How can an antibody grip a loop-rich surface where acidic and basic side chains lie among hydrophobic ones? The target here is a bacterial hexapeptide-repeat transferase. All structures and binding outcomes come from a model's prediction of each interface, not from measurement.

Target: MKIQNNVSVYQGVTIEDEVFVGPSAVFTNDFRPRAQNPDWTITPTLVRRGASIGANATLVCGIEVGEYAMIAAGSVVTKDVQPYQLVAGNPARPKGWVDEKGEVVSRDVDTPPQRG

Starting antibody Fv: VH: EVQLVESGGGLVKPGGSLRLSCAASGFTLGNDYSHWVRQTPEKRLEWVATIRRWSGRTYFPDSVKGRFTISRDNAKNSLYLQMNSLRAEDTAVYYCARTDDELLVYGQFVMDVWGQGTTVTVSS VL: DIVMTQTPLSLSVTPGQPASISCKSSQRLLPIGDITGVNWYLQKPGQSPQLLIYYASKRFSGVPDRFSGSGSGTDFTLKISRVEAEDVGVYYCMQAQKLPLTFGGGTKVEIK

Folding the sequences together gives this model.
Amino acid sequence: MKIQNNVSVYQGVTIEDEVFVGPSAVFTNDFRPRAQNPDWTITPTLVRRGASIGANATLVCGIEVGEYAMIAAGSVVTKDVQPYQLVAGNPARPKGWVDEKGEVVSRDVDTPPQRG
Amino acid sequence: EVQLVESGGGLVKPGGSLRLSCAASGFTLGNDYSHWVRQTPEKRLEWVATIRRWSGRTYFPDSVKGRFTISRDNAKNSLYLQMNSLRAEDTAVYYCARTDDELLVYGQFVMDVWGQGTTVTVSS
Amino acid sequence: DIVMTQTPLSLSVTPGQPASISCKSSQRLLPIGDITGVNWYLQKPGQSPQLLIYYASKRFSGVPDRFSGSGSGTDFTLKISRVEAEDVGVYYCMQAQKLPLTFGGGTKVEIK
């Protein structure tokens, strides 16, 4: 796991191994800024193994980012991201699929490529 | 056309186990989020379990955590609730429900399809 | 846990008259982006619950336009502009902002 400078991570976020978190990426929880409230519980945010989170990306609370997914820099992610999916924009939209090295292998957003 | 049908309910003694099934038709269950919700004899609705679409990560309230397990068999298009160490307070009608993938934004579940329910009675 | 308190517990309505059901949360339910995680369900006699309103105010597909939801903060309301015989049943609110997901205690609507 590599987390760059100026990254904000709140309670309830789990980041698995081999995740890259770019500089100034933010994990937000807009309705409970106090992290130590024992009565505060939301659907946890999970970033699966090998995912890449681009610089200045914002991940809204309660989502899962699939293994080896790639979130482009500056994206605002409001929904779950499929494994190996490339997403970009605000709100983030599917842009294609990547391999484990982060190289784009398909731009057919509706059809996940065969594992290969 | 979209339908959920539960089965496996019945009478069981305290401390016993029971497995509920939910068969989905008209949609692929693994493409959506799945839940179990129970309705007590007092007509209260209580969320019991959720399983996420791709990761299969599961969530439970404290009242059933450690006793209940939720699982999915994509080949059979079916959802299961394994209930162990049953107590009288687990007596309820058990519904399976889904959140359509398009309706889950910001992690906030919306139960847009419900099954018909199966009755579990826990008594001596 | 967020407690959802519904009032009234029961409501007897003359056909064609409006009805209003209140749901109050024990904690503020703040919008995230453009939604607030409050849903409304109707359970008709002998049936399972069915979705009426999601995101506090969005009408689910196929739900008549006489149903509307509103509210913010801790106070949420379901309104039926003209109650019909098919609207009888128990209405439940649910919050989806935090786990555990929690339902209101229900409001029984009957026709006079």
């Amino acid at each position: 796991m590599k987390i760059q400078n100026n990254v904000s991570v709140y309670q309830g976020v789990t980041i698995e191994d081999e995740v890259f978190v770019g500089p100034s990426a933010v994990f937000t929880n807009d309705f409970r800024p106090r992290a130590q409230n024992p009565d505060w519980t939301i659907t946890p945010t999970l970033v699966r193994r090998g995912a890449s989170i681009g610089a200045n990306a914002t991940l809204v609370c309660g989502i899962e980012v699939g293994e080896y997914a790639m979130i482009a820099a500056g994206s605002v992610v409001t929904k779950d991201v499929q494994p190996y999916q490339l997403v970009a924009g605000n709100p983030a939209r599917p842009k294609g699929w990547v391999d484990e090295k982060g190289e784009v292998v398909s731009r057919d957003v509706d059809t996940p490529p065969q594992r290969g | 056309e979209v339908q959920l049908v539960e089965s496996g309910g019945g009478l069981v003694k305290p401390g016993g186990s029971l497995r509920l099934s939910c068969a989905a038709s008209g949609f692929t269950l693994g493409n959506d989020y799945s839940h179990w919700v129970r309705q007590t004899p007092e007509k209260r609705l209580e969320w019991v379990a959720t399983i996420r679409r791709w990761s299969g990560r599961t969530y439970f309230p404290d009242s059933v955590k450690g006793r209940f397990t939720i699982s999915r068999d994509n080949a059979k298009n079916s959802l299961y609730l394994q209930m162990n160490s049953l107590r009288a307070e687990d007596t309820a009608v058990y519904y399976c429900a889904r959140t359509d993938d398009e309706l889950l934004v910001y992690g906030q579940f919306v139960m847009d399809v419900w099954g018909q329910g199966t009755t579990v009675t826990v008594s001596s | 846990d967020i407690v959802m308190t519904q009032t009234p517990l029961s409501l007897s309505v003359t056909p064609g008259q409006p009805a209003s059901i209140s749901c109050k949360s024990s904690q503020r339910l703040l919008p995230i982006g453009d939604i607030t995680g409050v849903n409304w369900y109707l359970q008709k006699p002998g049936q399972s619950p069915q979705l009426l309103i999601y995101y506090a105010s969005k009408r689910f597909s196929g739900v008549p336009d006489r149903f509307s939801g509103s509210g913010s903060g801790t106070d949420f309301t379901l309104k039926i502009s003209r109650v019909e015989a098919e609207d009888v049943g128990v209405y439940y609110c649910m919050q989806a902002q935090k786990l555990p997901l929690t339902f209101g205690g229900g409001t029984k609507v009957e026709i006079k």

Numbering runs sequentially along each chain. Binder residues are marked VH or VL, and unmarked residues are the target's.

## Variant 1

Q: VH glycine 107 to leucine, VH glutamine 108 to leucine and VL lysine 98 to glutamine come together. The glycine grazes Thr43, Cys61 and Gly62, VH Gln108 has no stable contact, and the lysine lies against Trp40 and Ile42. Is predicted binding tighter or looser?

A: Looser, so the start remains the running best. No reliable pose emerges to explain why.

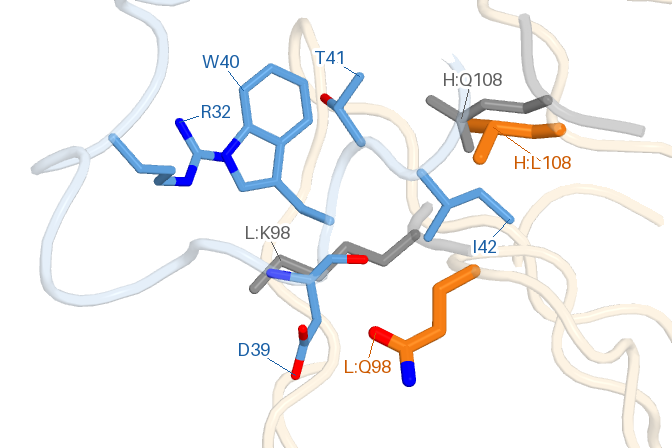
VL lysine 98 to glutamine and VH glutamine 108 to leucine (old side chains gray, new orange) appear with target Trp40 and Ile42 (blue). Each close-up shows one of several predicted models, with close polar atoms joined by dashes; the text follows the consensus of the predictions, so the two can differ.

## Variant 2

Q: The changes are VH glycine 30 to tyrosine, VH arginine 53 to glutamine and VL isoleucine 32 to arginine. The glycine lacks a steady partner, VH Arg53 brushes Gln82, and the isoleucine rests on Phe31. Is predicted binding diminished?

A: Yes, and the changes are dropped. The model cannot place this variant confidently.

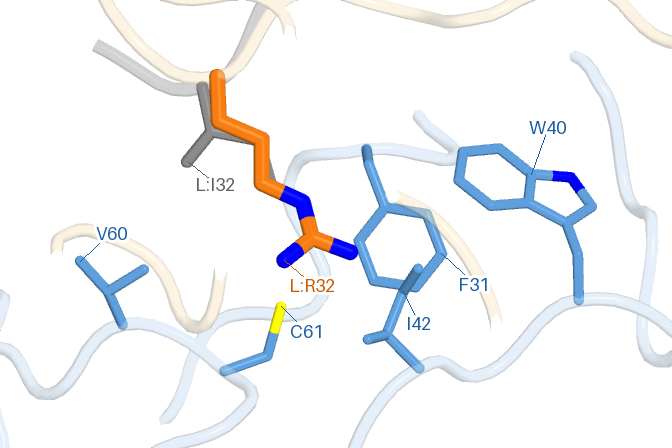
VL isoleucine 32 to arginine is shown with target Phe31 and Trp40.

## Variant 3

Q: Consider VH arginine 53 to glutamine, VH tryptophan 54 to tyrosine and VH valine 105 to glutamate. The arginine brushes Gln82, the tryptophan covers Gln82 and Pro83, and the valine grazes Thr78 and Lys79. What is the predicted verdict: tighter, looser or the same?

A: Tighter, and all are kept. The glutamine packs against Asp80, the tyrosine against Asp80 and Gln82, and the glutamate forms a salt bridge with Arg93. VH Arg57 also gains one with Glu64. Better charge pairing may contribute, though no change is isolated.

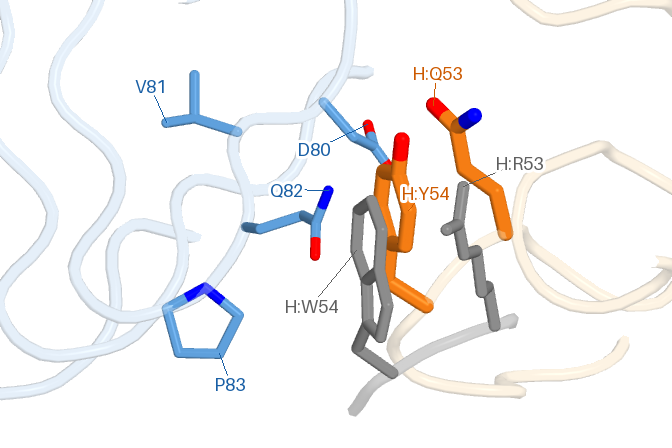
VH tryptophan 54 to tyrosine and VH arginine 53 to glutamine appear with target Asp80 and Gln82.

## Variant 4

Q: VL glycine 33 to glutamine alters a light contact with Phe31, and VL glutamine 97 to phenylalanine alters light contacts with Trp40 and Ile42. Relative to the running best, is predicted binding tighter or looser?

A: Looser, so neither stays. Crowding is possible, but no dependable pose shows it.

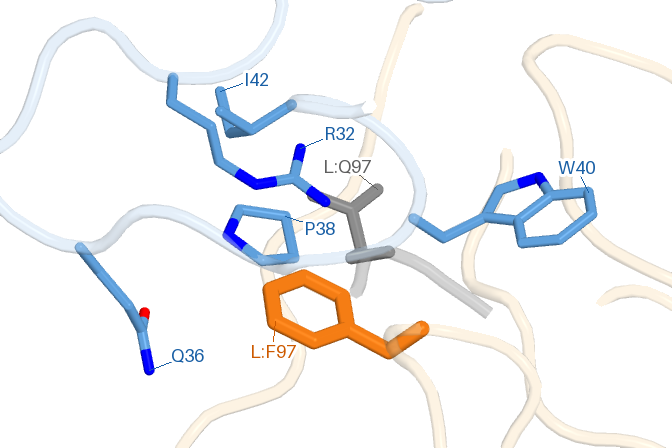
VL glutamine 97 to phenylalanine appears with target Trp40 and Ile42.

## Variant 5

Q: VH tyrosine 59 to methionine, VL glycine 33 to alanine and VL leucine 99 to valine replace residues that respectively rest on Thr43, skim Phe31 and pack against Ile42. Is modelled binding diminished?

A: Yes, greatly, and none is kept. Lost packing may matter, but the pose is too uncertain to tell.

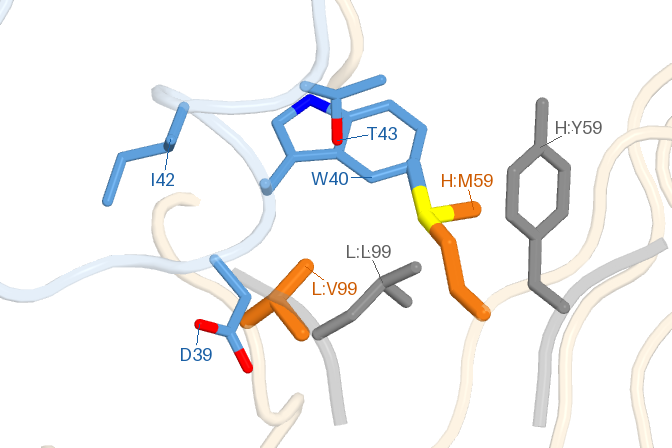
VL leucine 99 to valine and VH tyrosine 59 to methionine appear with target Ile42 and Thr43.

## Variant 6

Q: Take VH glycine 30 to tyrosine, VH glycine 107 to leucine and VL isoleucine 35 to leucine. VH Gly107 grazes Ile42, while the others lack steady contacts. Is the computed verdict tighter, looser or the same?

A: Looser, with no trustworthy pose to interpret. Variant 3 remains the running best.

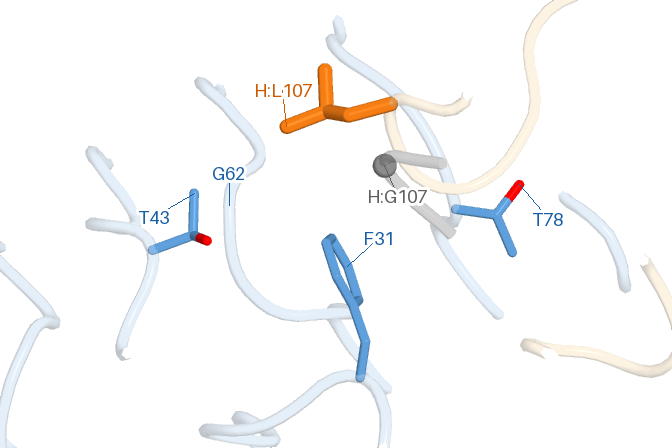
VH glycine 107 to leucine is shown with target Gly62 and Thr78.

## Variant 7

Q: VH glycine 30 to tyrosine and VH aspartate 100 to glycine replace residues without lasting target contacts. Is this a tighter or a looser predicted binder?

A: Tighter, and both carry forward. The tyrosine only skims Gln82 and Pro83, and the new glycine finds no partner. Elsewhere, VH Glu105 gains a hydrogen bond to Thr78, so the benefit may come indirectly through loop shape.

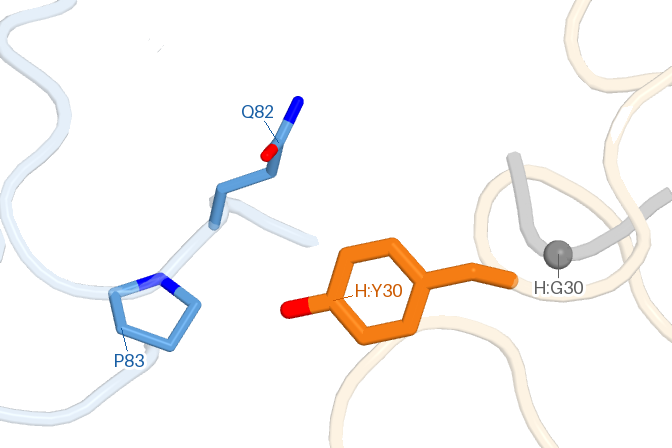
VH glycine 30 to tyrosine appears with target Gln82 and Pro83.

## Variant 8

Q: This variant combines VH leucine 104 to valine, VH glycine 107 to leucine and VL isoleucine 32 to arginine. VH Leu104 brushes Thr78 and Lys79, the glycine brushes Ile42 and Thr78, and the isoleucine now rests on Trp40. Is predicted binding diminished?

A: No, it is enhanced, and all stay. VH Val104 packs against Lys79, VH Leu107 meets Gly62, and VL Arg32 forms a salt bridge with Asp30. The latter two changes also occur in earlier losing variants, so their value may depend on the surrounding residues.

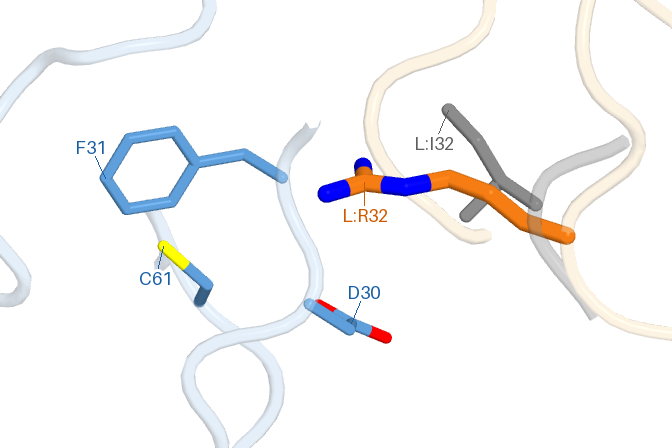
VL isoleucine 32 to arginine appears with target Asp30 and Phe31, the old binder overlaid on the new pose.

## Variant 9

Q: Consider VH arginine 57 to phenylalanine with VH tyrosine 59 to asparagine. The arginine pairs with Glu64 but lies near the like-charged Arg48, and the tyrosine rests on Thr43. Is expected binding tighter, looser or the same?

A: Much looser, so both are discarded. No reliable pose results, though phenylalanine cannot keep the salt bridge.

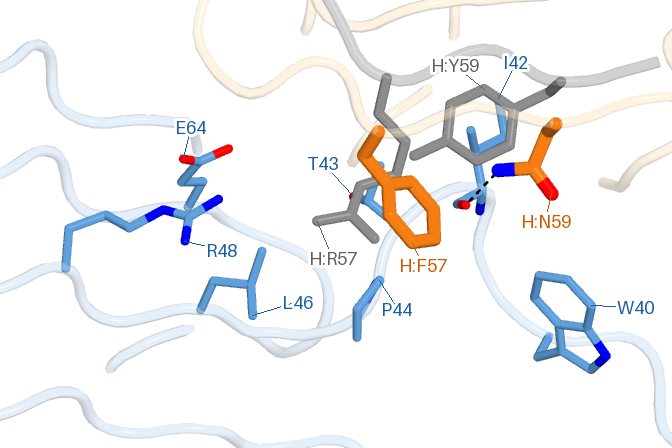
VH arginine 57 to phenylalanine and VH tyrosine 59 to asparagine appear with target Thr43, Arg48 and Glu64.

## Variant 10

Q: VH arginine 57 to glutamate reverses the charge beside Glu64 and Arg48, while VL leucine 30 to asparagine replaces a residue lying against target Arg32. Is predicted binding tighter or looser than the running best?

A: Looser, and neither stays. The glutamate sits near Glu64, and the asparagine only grazes Asn37 and Asp39. Repulsion and lost packing are plausible causes. Together with variant 9, this suggests that VH position 57 suits a positive charge.

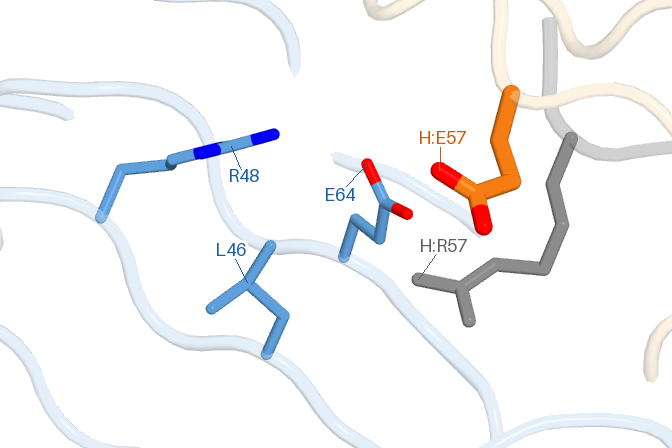
VH arginine 57 to glutamate is shown with target Arg48 and Glu64.

## Variant 11

Q: VH tyrosine 54 to tryptophan, VH leucine 107 to glycine and VL arginine 32 to isoleucine restore starting residues. The tyrosine covers Asp80, Val81 and Gln82, the leucine meets Gly62, and the arginine pairs with Asp30. Is computed binding diminished?

A: Yes, greatly, so variant 8 stands. The tryptophan contacts Glu64, Gly66, Gln82 and Pro83, the glycine skims Thr78, and the isoleucine meets target Phe31 and Arg32. The binder shifts and VH Arg52 loses Gly62 and Glu64, which probably contributes.

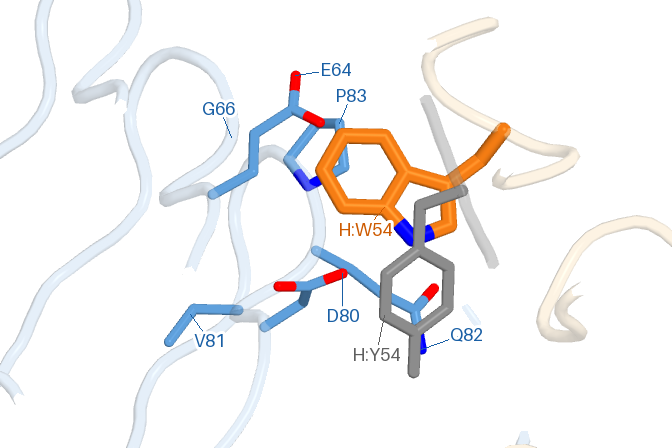
VH tyrosine 54 to tryptophan appears with target Glu64, Asp80 and Gln82.

## Variant 12

Q: Take VH arginine 52 to glutamine, VH tyrosine 59 to threonine and VH aspartate 101 to tyrosine. The arginine bridges Glu64 and Asp80 and hydrogen-bonds to the Gly62 backbone, VH Tyr59 rests on Thr43, and the aspartate pairs with Lys79. Is the predicted verdict tighter, looser or the same?

A: Much looser, and none is kept. In a shifted pose, the glutamine merely brushes Asp80, the threonine lacks a partner, and VH Tyr101 contacts Lys79 and the Asp80 backbone. These neutral contacts apparently cannot replace the salt bridges.

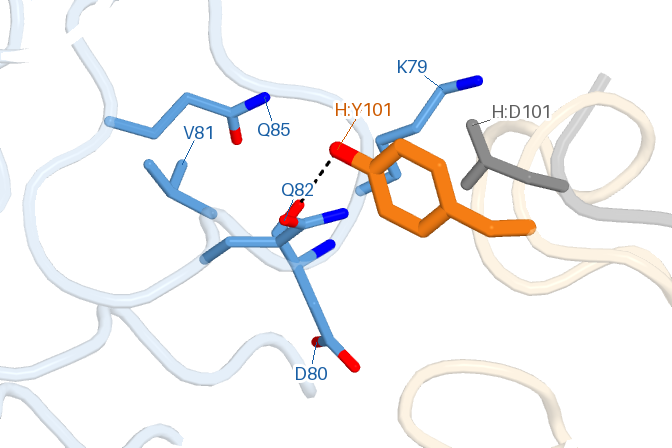
VH aspartate 101 to tyrosine appears with target Lys79 and Asp80.

## Variant 13

Q: VH phenylalanine 109 to leucine alters a residue with no stable target contact. Is predicted binding tighter or looser?

A: Tighter, making this the running best. The leucine has no steady partner either, so contacts do not explain the gain.

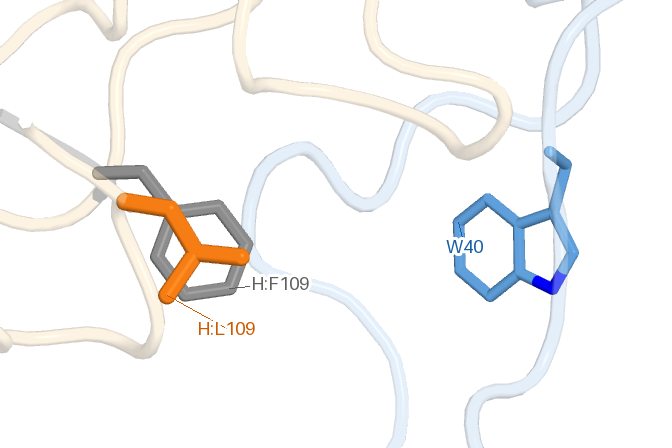
VH phenylalanine 109 to leucine is shown with target Trp40.

## Variant 14

Q: The changes are VH tyrosine 30 to glutamine, VH tyrosine 106 to methionine and VL proline 31 to tyrosine. VH Tyr30 skims Gln82 and Pro83, VH Tyr106 packs against Val60 and Thr78 with a backbone hydrogen bond to the latter, and the proline grazes Phe31. Is predicted binding diminished?

A: Yes, and all are dropped. The glutamine loses contact, the methionine keeps its predecessor's contacts and adds Phe31, and VL Tyr31 meets target Arg32. VH Val104 stops packing against Lys79, but this mixed picture offers no clear cause.

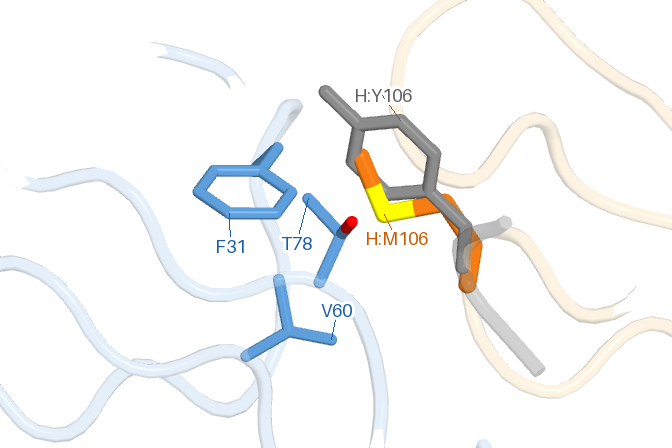
VH tyrosine 106 to methionine appears with target Phe31, Val60 and Thr78.

## What the predictions favor

Variant 13 is the overall best, combining its change with those of variants 3, 7 and 8. It is predicted to bind far better than the start, with moderate confidence in the modelled interface.

Final design: VH: EVQLVESGGGLVKPGGSLRLSCAASGFTLYNDYSHWVRQTPEKRLEWVATIRQYSGRTYFPDSVKGRFTISRDNAKNSLYLQMNSLRAEDTAVYYCARTGDELVEYLQLVMDVWGQGTTVTVSS VL: DIVMTQTPLSLSVTPGQPASISCKSSQRLLPRGDITGVNWYLQKPGQSPQLLIYYASKRFSGVPDRFSGSGSGTDFTLKISRVEAEDVGVYYCMQAQKLPLTFGGGTKVEIK

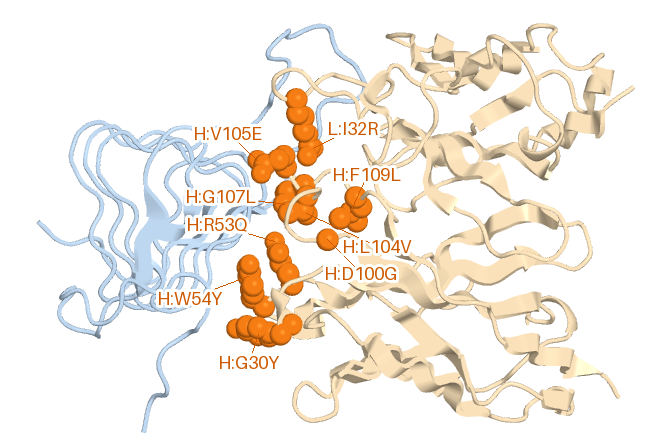
The final complex shows the target in pale blue and the binder in pale orange, with changed side chains as orange spheres.

The predictions favor matched charges, chiefly on VH: arginines at VH 52 and 57 facing Glu64, the former also reaching Asp80, and acids at VH 101 and 105 facing Lys79, the latter also reaching Arg93.

Around these they favor close packing: VH Gln53 and VH Tyr54 on Asp80, VH Val104 on Lys79, VH Tyr106 on Val60 and Thr78, and VH Leu107 on Gly62 and Ile63. VL Leu30 lies against target Arg32, while VL Arg32 ends up against Phe31, without its earlier salt bridge.

Because most changes come in groups, individual roles remain inferences. The predictions argue against removing the paired charges, placing an acid beside Glu64, or replacing VH Tyr59, whose loss always accompanies a large predicted drop.